Nanobody mutations against THEM4

The target was acyl-coenzyme A thioesterase THEM4: MEFVNENKCLLCGLENPVGLKLRIDYRDGKSRTVFSYQEYFQGYTGVVHGGMVGAVLDEMCVYAAASLGYVTVTGELTVRYKKPVKVETEYIAEGYVEEVKGKLVLAGARLVDGEGEIYAYAKAKLVIVKKGAL

The starting nanobody, numbered sequentially rather than by an antibody scheme, was: QVQLVESGGGLVQPGGSLRLSCVASGFYLGFDDVNWFRQAPGKEREFVAGVGIDRGKTYYADSVKGRFTVSRDDAKNTVYLQMNSLKPEDTGVYYCKRDDELWGEVLWGQGTQVTVSS

Predicted starting complex, target first:
């Protein structure tokens, strides 16, 4: 199932002129998007700011939870960076729900290139604030 | 609740083959490294083989290289150990172990017995 976000979210909002405008497919506890970072997301020259890598991974976890009907806020995100993520380069971000545990959704995400090489990955503890669609 | 369950052990003659499965329930295994260990009576658990979250990366103890193959099927929430050319020295209880690198959590299965005997 595919949804387009028309709000001003930095990551998926179509009305955010400086955002990534991610198009995220999500269903069955999973999320996926193919995207690139524009140059404005860099930290060091040509390298995406680590916080913005984390932001995409967090977003993928949130959408994975949403695919199961949970609206969540992120309580904890732990990120491991493996390789520098480059601006103006295509990546695949994927999220999965690991476990639903009381009021928490435990989820993970990874950022890979077209060859499947992992550039970064994360796990999140998401707090359920309501059930329903995003 | 969350658990790993090994299966596929048994009695086999030297030179034979077995395929072990490690199935996760209560959680999704695809974001974790999974390692196989074995333990002979009176000995400590020893590493046998492992598969990481990075596509295609596997690791083997020297004693099993070329004979054992580890693999994962994340859609089935399962890790496999294909054991070929079995030797009496391969006898022991085989355990799978999940390591959660980011949160430091460890989960062990209950084990499955492999006996290689003429």
């Amino acid at each position: 199932m595919e949804f387009v976000n028309e709000n001003k979210c930095l990551l998926c909002g179509l009305e955010n002129p400086v955002g990534l405008k991610l198009r995220i497919d999500y269903r069955d506890g999973k999320s996926r998007t193919v995207f690139s970072y524009q140059e404005y997301f860099q930290g060091y020259t040509g390298v995406v700011h680590g916080g913005m890598v984390g932001a995409v991974l967090d977003e993928m976890c949130v959408y994975a939870a949403a695919s199961l009907g949970y609206v969540t806020v992120t309580g904890e995100l732990t990120v491991r960076y493996k390789k520098p993520v480059k601006v103006e380069t295509e990546y695949i971000a994927e999220g999965y729900v690991e476990e639903v545990k009381g009021k928490l959704v435990l989820a993970g995400a990874r950022l890979v290139d077209g060859e499947g090489e992992i550039y970064a990955y994360a796990k999140a503890k998401l707090v359920i604030v309501k059930k329903g669609a995003l | 609740q969350v658990q790993l369950v090994e299966s596929g052990g048994g009695l086999v003659q030297p030179g034979g083959s077995l395929r072990l499965s490690c199935v996760a329930s209560g959680f999704y295994l695809g974001f974790d490294d999974v390692n196989w260990f074995r333990q002979a009576p009176g000995k400590e658990r020893e590493f046998v083989a492992g598969v990481g979250i990075d596509r295609g990366k596997t690791y083997y103890a020297d004693s099993v290289k070329g004979r054992f193959t580890v693999s994962r099927d994340d859609a089935k929430n399962t890790v496999y150990l294909q054991m070929n050319s079995l030797k009496p020295e391969d006898t022991g209880v085989y355990y799978c172990k999940r390591d959660d690198e980011l949160w430091g959590e460890v989960l062990w299965g209950q084990g499955t017995q492999v006996t290689v005997s003429s």

All structures and binding outcomes here were predicted, with no affinity measurements behind them.

1. The Ile53Ser variant showed poorer predicted binding than the starting design, which stayed the template. In the binder's CDR2, Ile53 had rested against target Tyr121, whereas the serine candidate could not be placed reliably on the target. A small polar side chain was probably a poor substitute for a hydrophobic one beside that aromatic ring.

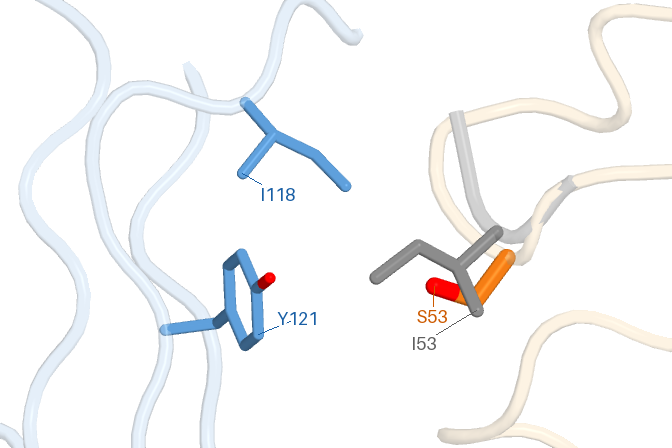
Ile53Ser is shown with the old side chain in gray, the new one in orange, and target Ile118 and Tyr121 in blue. These views use one predicted model apiece and draw its polar contacts as dashes; the text counts only contacts that most of the models share.

2. Under Glu101Gly, predicted affinity for the target went down, and the template was kept. Glu101 in CDR3 had formed a salt bridge with target Arg80 and a hydrogen bond to target Tyr121. No dependable binding geometry emerged for the candidate. Glycine can make neither side-chain interaction, and it may also have loosened the loop.

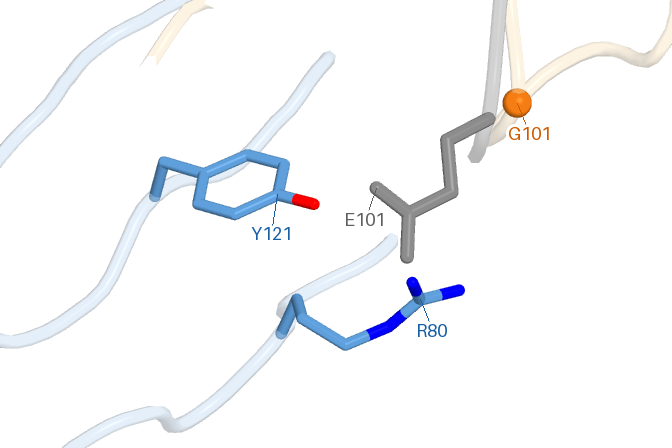
Glu101Gly is shown with target Arg80 and Tyr121.

3. Once the binder acquired Leu102Tyr, the complex was expected to be less stable, so the mutation was dropped. Leu102 in CDR3 had nestled among target strand residues Thr78, Arg80, Tyr121, Ala122 and Lys123. The candidate's placement was uncertain, but a larger, more rigid side chain plausibly fitted this patch less well.

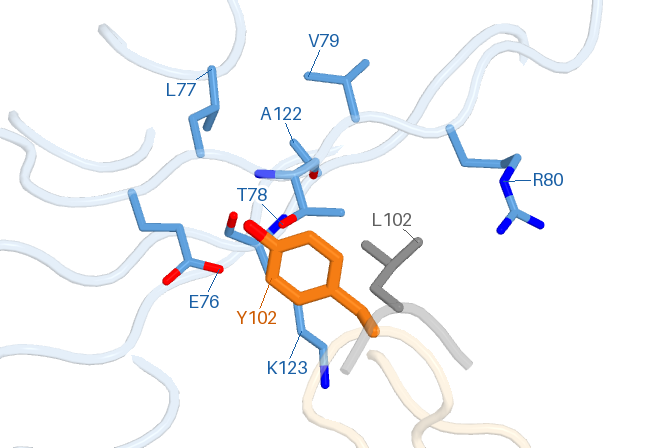
The Leu102Tyr variant is laid onto the earlier design's pose, with target residues including Thr78, Arg80, Ala122 and Lys123.

4. With Gly30Pro made, the binder was predicted to bind about equally well, and the template did not change. Gly30 in CDR1 had only grazed target Arg110, and proline found no consistent partner. Binder Trp103 also lost its contact with target Leu106. Position 30 seemed to contribute little directly and to tolerate a stiffer backbone.

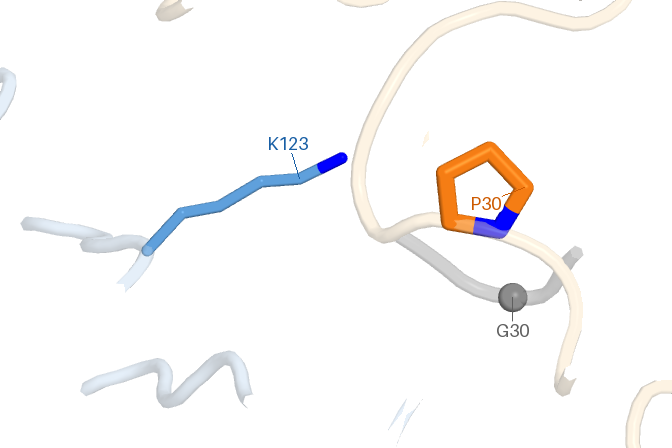
Gly30Pro is shown with target Lys123.

5. The modelled interaction made by the Trp103Arg variant gained a great deal of strength over the template, and this candidate replaced it. Trp103 in CDR3 had hydrogen-bonded to target Thr78 and lain against target Leu106, Lys123, Ala124 and Lys125. Arginine instead formed a salt bridge with target Glu98 and hydrogen bonds to the backbone of target Ala107 and Ala124, while staying against Lys123 despite their shared positive charge. Elsewhere, binder Arg98 lost its salt bridge to target Glu98, and binder Asp100 lost its packing against target Lys123. Arginine's ability to pair with an acid while donating several hydrogen bonds probably outweighed these costs.

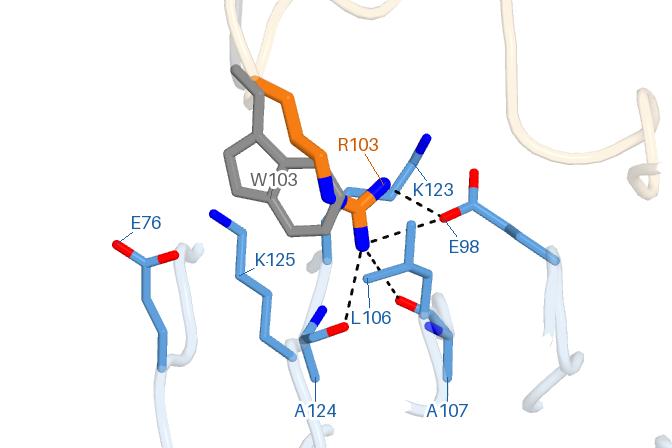
Trp103Arg is shown with target residues including Glu98, Leu106, Ala107, Lys123 and Ala124.

6. Computationally, the binder carrying Asp54Ser bound comparably to the new template, which was retained. Asp54 in CDR2 had leaned on target Ile118, close to the negative charge of target Glu117. Serine removed that charge pairing but only brushed Ile118, so a small relief and a small loss may have cancelled.

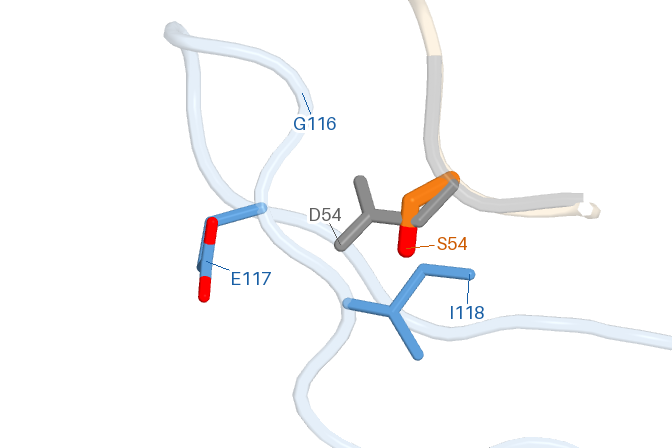
Asp54Ser is shown with target Gly116, Glu117 and Ile118.

7. The Asp100Lys variant showed much poorer predicted binding and was set aside. Asp100 in CDR3 had made a salt bridge with target Lys123, although it also lay near target Glu98. The lysine candidate had no trustworthy placement. Reversing the charge probably turned attraction to Lys123 into repulsion, in a region that already held binder Arg103.

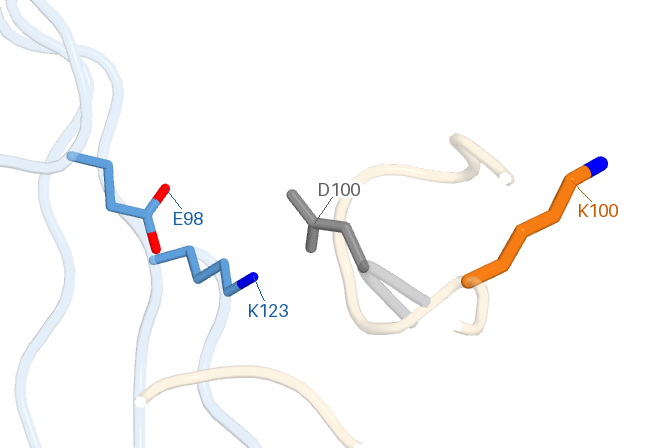
Asp100Lys is shown with target Glu98 and Lys123.

8. Under Ile53Ala, computed affinity went down, and isoleucine was kept. In this template, binder Ile53 had contacted target Ile118 and Tyr121 and made a backbone hydrogen bond to target Arg110. Alanine retained only a glancing contact with Arg110. Together with the serine result, this suggested that the position needed enough nonpolar bulk to reach the target's hydrophobic side chains.

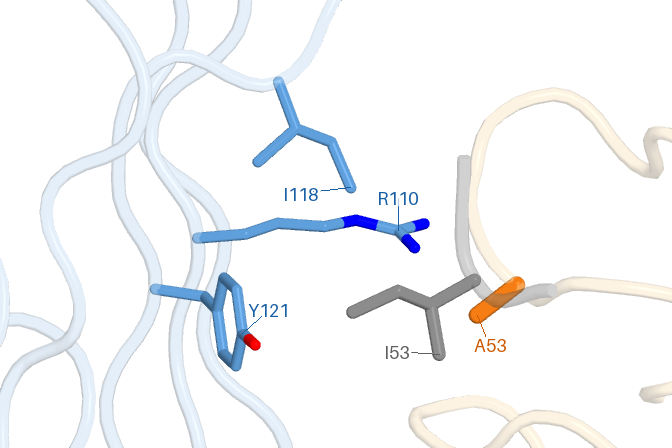
Ile53Ala is shown with target Arg110, Ile118 and Tyr121.

9. Once the binder acquired Phe31Tyr, the complex was predicted to be more stable, and the mutation joined Trp103Arg in the template. Phe31 in CDR1 had lain over target Gly95, Tyr96, Gly108 and Ala109. Tyrosine kept Tyr96 and exchanged the others for target Glu94 and Arg110. Nearby, binder Phe27 gained contact with target Glu98, and binder Tyr28 gained packing and a hydrogen bond with target Lys30. The hydroxyl may have suited the ring's charged neighbours and helped the loop settle, though no hydrogen bond from Tyr31 itself was seen.

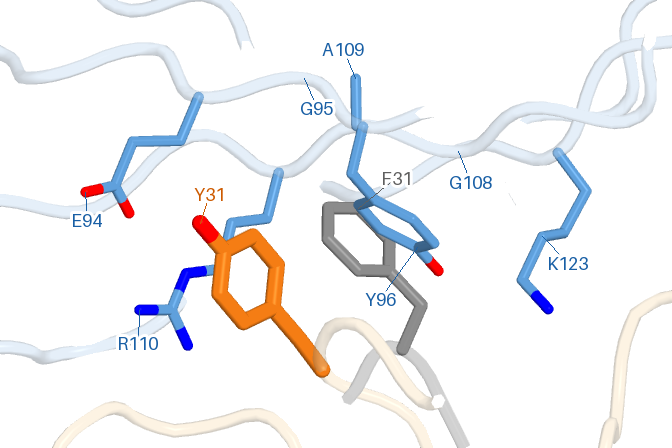
Phe31Tyr is shown with target residues including Glu94, Tyr96, Gly108, Ala109 and Arg110.

10. With Leu102Phe made, the binder was expected to bind worse, so leucine stayed. Phenylalanine touched the same target residues as leucine: Thr78, Arg80, Tyr121, Ala122 and Lys123. However, binder Glu101 lost its hydrogen bond to target Tyr121, and binder Arg103 lost its bond to the target Ala107 backbone while gaining contact with target Leu106. As with tyrosine, an aromatic ring seemed a poor fit, here perhaps because it displaced its CDR3 neighbours.

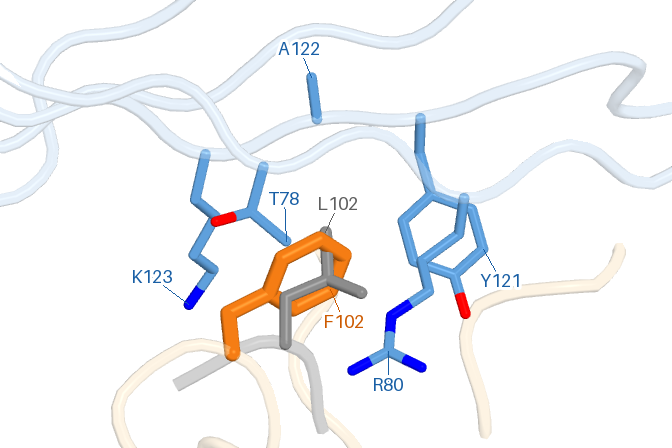
Leu102Phe is shown with target Thr78, Arg80, Tyr121, Ala122 and Lys123.

11. The modelled interaction made by the Asp54Glu variant roughly kept the strength of the template, and the mutation was not adopted. Both acids rested against target Ile118, so the extra methylene apparently added little. Binder Phe27 lost its contact with target Glu98 at no evident cost.

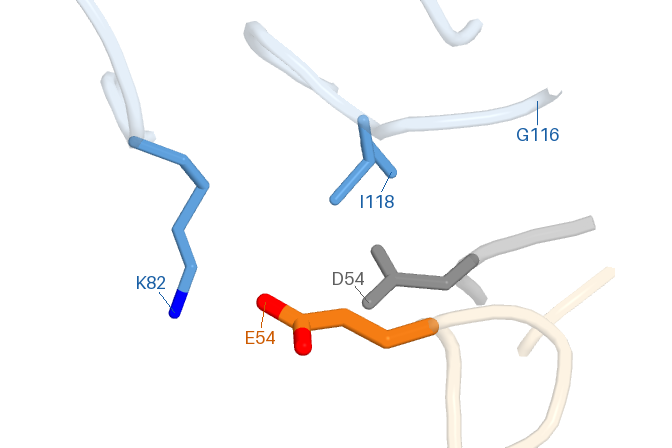
Asp54Glu is shown with target Lys82, Gly116 and Ile118.

12. Computationally, the binder carrying Ile53Met bound comparably to the template, which remained in place. Methionine preserved the backbone hydrogen bond to target Arg110 and the contacts with target Ile118 and Tyr121, giving up only the packing against Arg110. Unlike serine or alanine, it appeared large and hydrophobic enough to stand in for isoleucine.

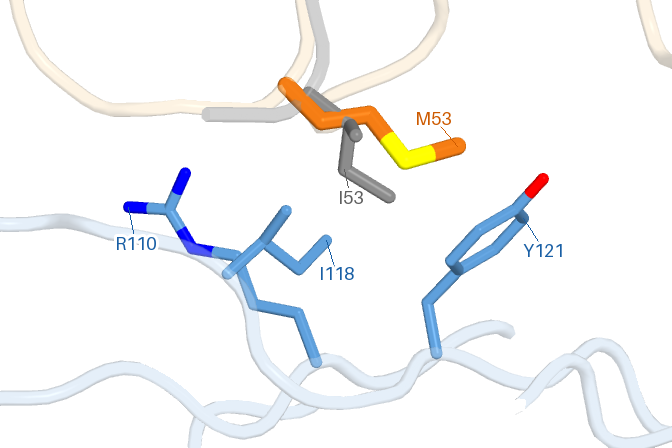
Ile53Met is shown with target Arg110, Ile118 and Tyr121.

13. The Asp100Arg variant showed far poorer predicted binding and was discarded. It removed the acid that had paired with target Lys123, and the candidate's position on the target was left unresolved. Both basic replacements had now fared badly, suggesting that any attraction to nearby target Glu98 could not make up for facing Lys123 with a positive charge.

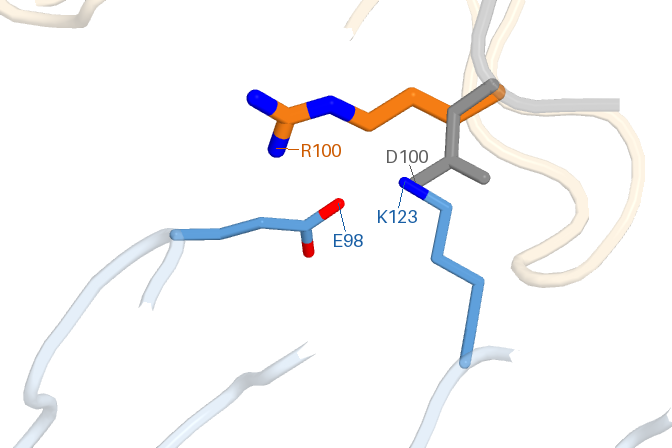
Asp100Arg is shown with target Glu98 and Lys123.

14. Under Asp54Phe, predicted affinity fell, and the template kept aspartate. The contact with target Ile118 disappeared, and the ring only skimmed target Gly116. In CDR1, binder Tyr28 also lost its hydrogen bond to target Lys30. A bulky ring beside this target loop may have shifted the binder without providing useful packing.

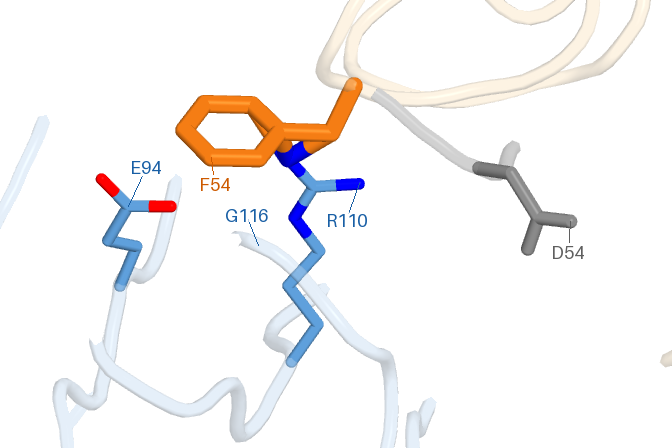
Asp54Phe is shown with the old binder laid onto the new pose, alongside target Glu94, Arg110 and Gly116.

15. Once the binder acquired Lys57Arg, the complex was expected to be about as stable as before, and the template was unchanged. Either side chain at this CDR2 position formed a salt bridge with target Glu117, so the two bases seemed interchangeable. Binder Phe27 again lost contact with target Glu98.

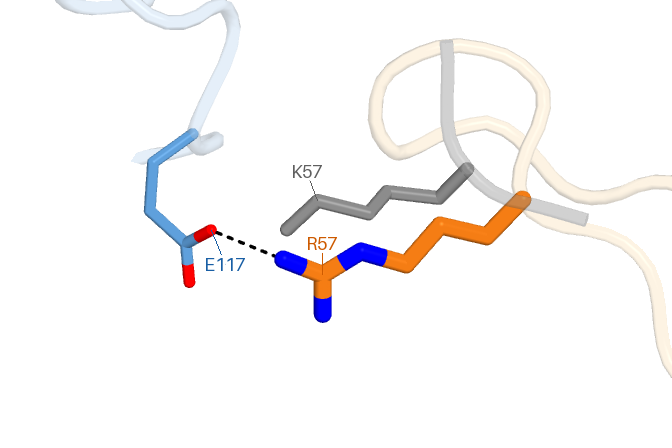
Lys57Arg is shown with target Glu117.

16. With Asp54Tyr made, the binder was predicted to bind worse, and the mutation was left out. Tyrosine kept the contact with target Ile118, added packing against target Gly116 and Glu117, and hydrogen-bonded to Glu117. These added contacts did not explain the decline. Still, both aromatic residues had fared worse at position 54, where serine and glutamate were tolerated.

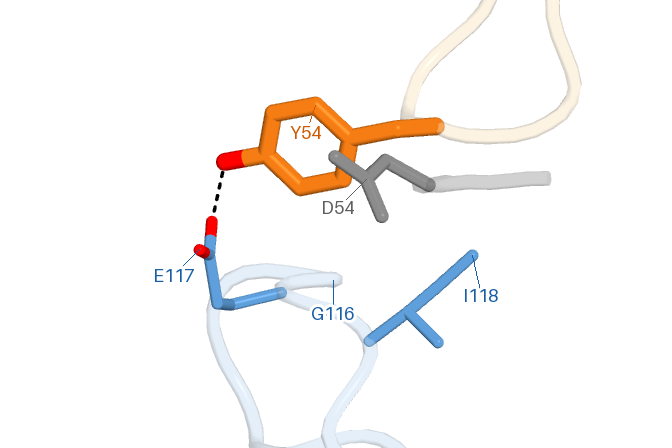
Asp54Tyr is shown with target Gly116, Glu117 and Ile118.

17. The computed interaction made by the Glu105Arg variant kept about the strength of the template and did not displace it. Glu105 in CDR3 had no lasting contact with the target, and arginine only just reached target Leu106. Binder Arg103 gained contact with Leu106, while binder Phe27 lost contact with target Glu98. The charge reversal probably mattered little because the position was peripheral.

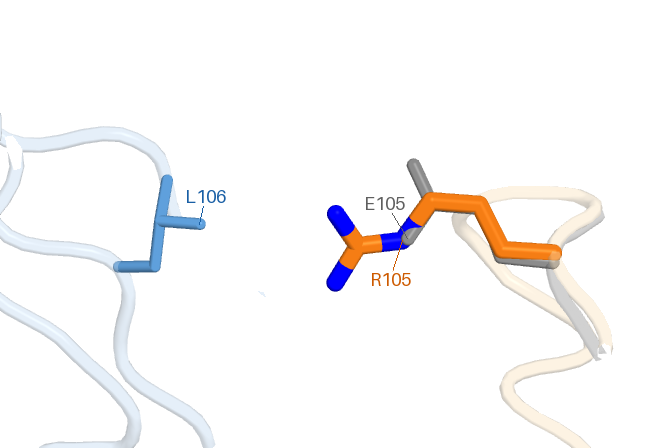
Glu105Arg is shown with target Leu106.

The best design overall carried Phe31Tyr and Trp103Arg. It was predicted to bind far better than the starting nanobody, with moderate confidence in its modelled interface.

Its sequence was: QVQLVESGGGLVQPGGSLRLSCVASGFYLGYDDVNWFRQAPGKEREFVAGVGIDRGKTYYADSVKGRFTVSRDDAKNTVYLQMNSLKPEDTGVYYCKRDDELRGEVLWGQGTQVTVSS

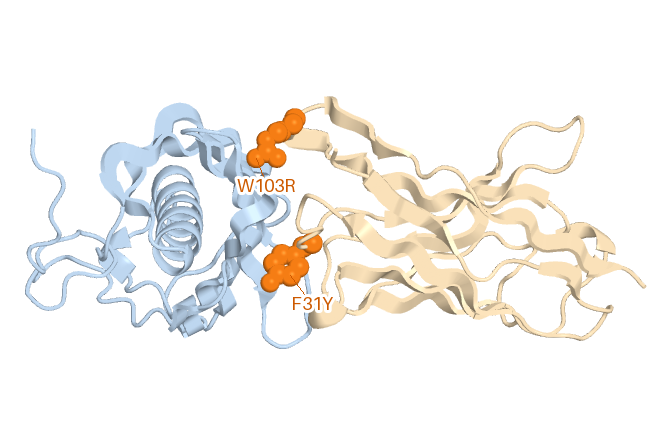
The whole final complex is shown with the target in pale blue, the binder in pale orange, and the side chains that differ from the start as orange spheres.

Against THEM4, the predictions favored a binder that matched both the mixed charges and the nonpolar patches of the target's strands. In CDR3, that meant an acid at position 100 for target Lys123, glutamate at 101 for target Arg80 and Tyr121, and aliphatic leucine at 102. Arginine at 103, reaching target Glu98 and the backbone of target Ala107 and Ala124, gave the largest predicted gain. Binder Arg98 also paired with target Glu98 in the final model.

In CDR1, the predictions preferred tyrosine to phenylalanine at 31, against target Glu94, Tyr96 and Arg110. In CDR2, they favored a sizeable hydrophobic residue at 53, isoleucine or methionine, against target Ile118 and Tyr121, and accepted lysine or arginine at 57 opposite target Glu117. Binder Phe27, Tyr28, Asp32 and Arg55 also contacted the target but were never mutated, so their requirements remained unknown.

The predictions argued most strongly against a positive charge at binder position 100, and also against glycine at 101, aromatic rings at 54 or 102, and small side chains at 53. Proline at 30, serine or glutamate at 54, and arginine at 105 were tolerated without predicted benefit.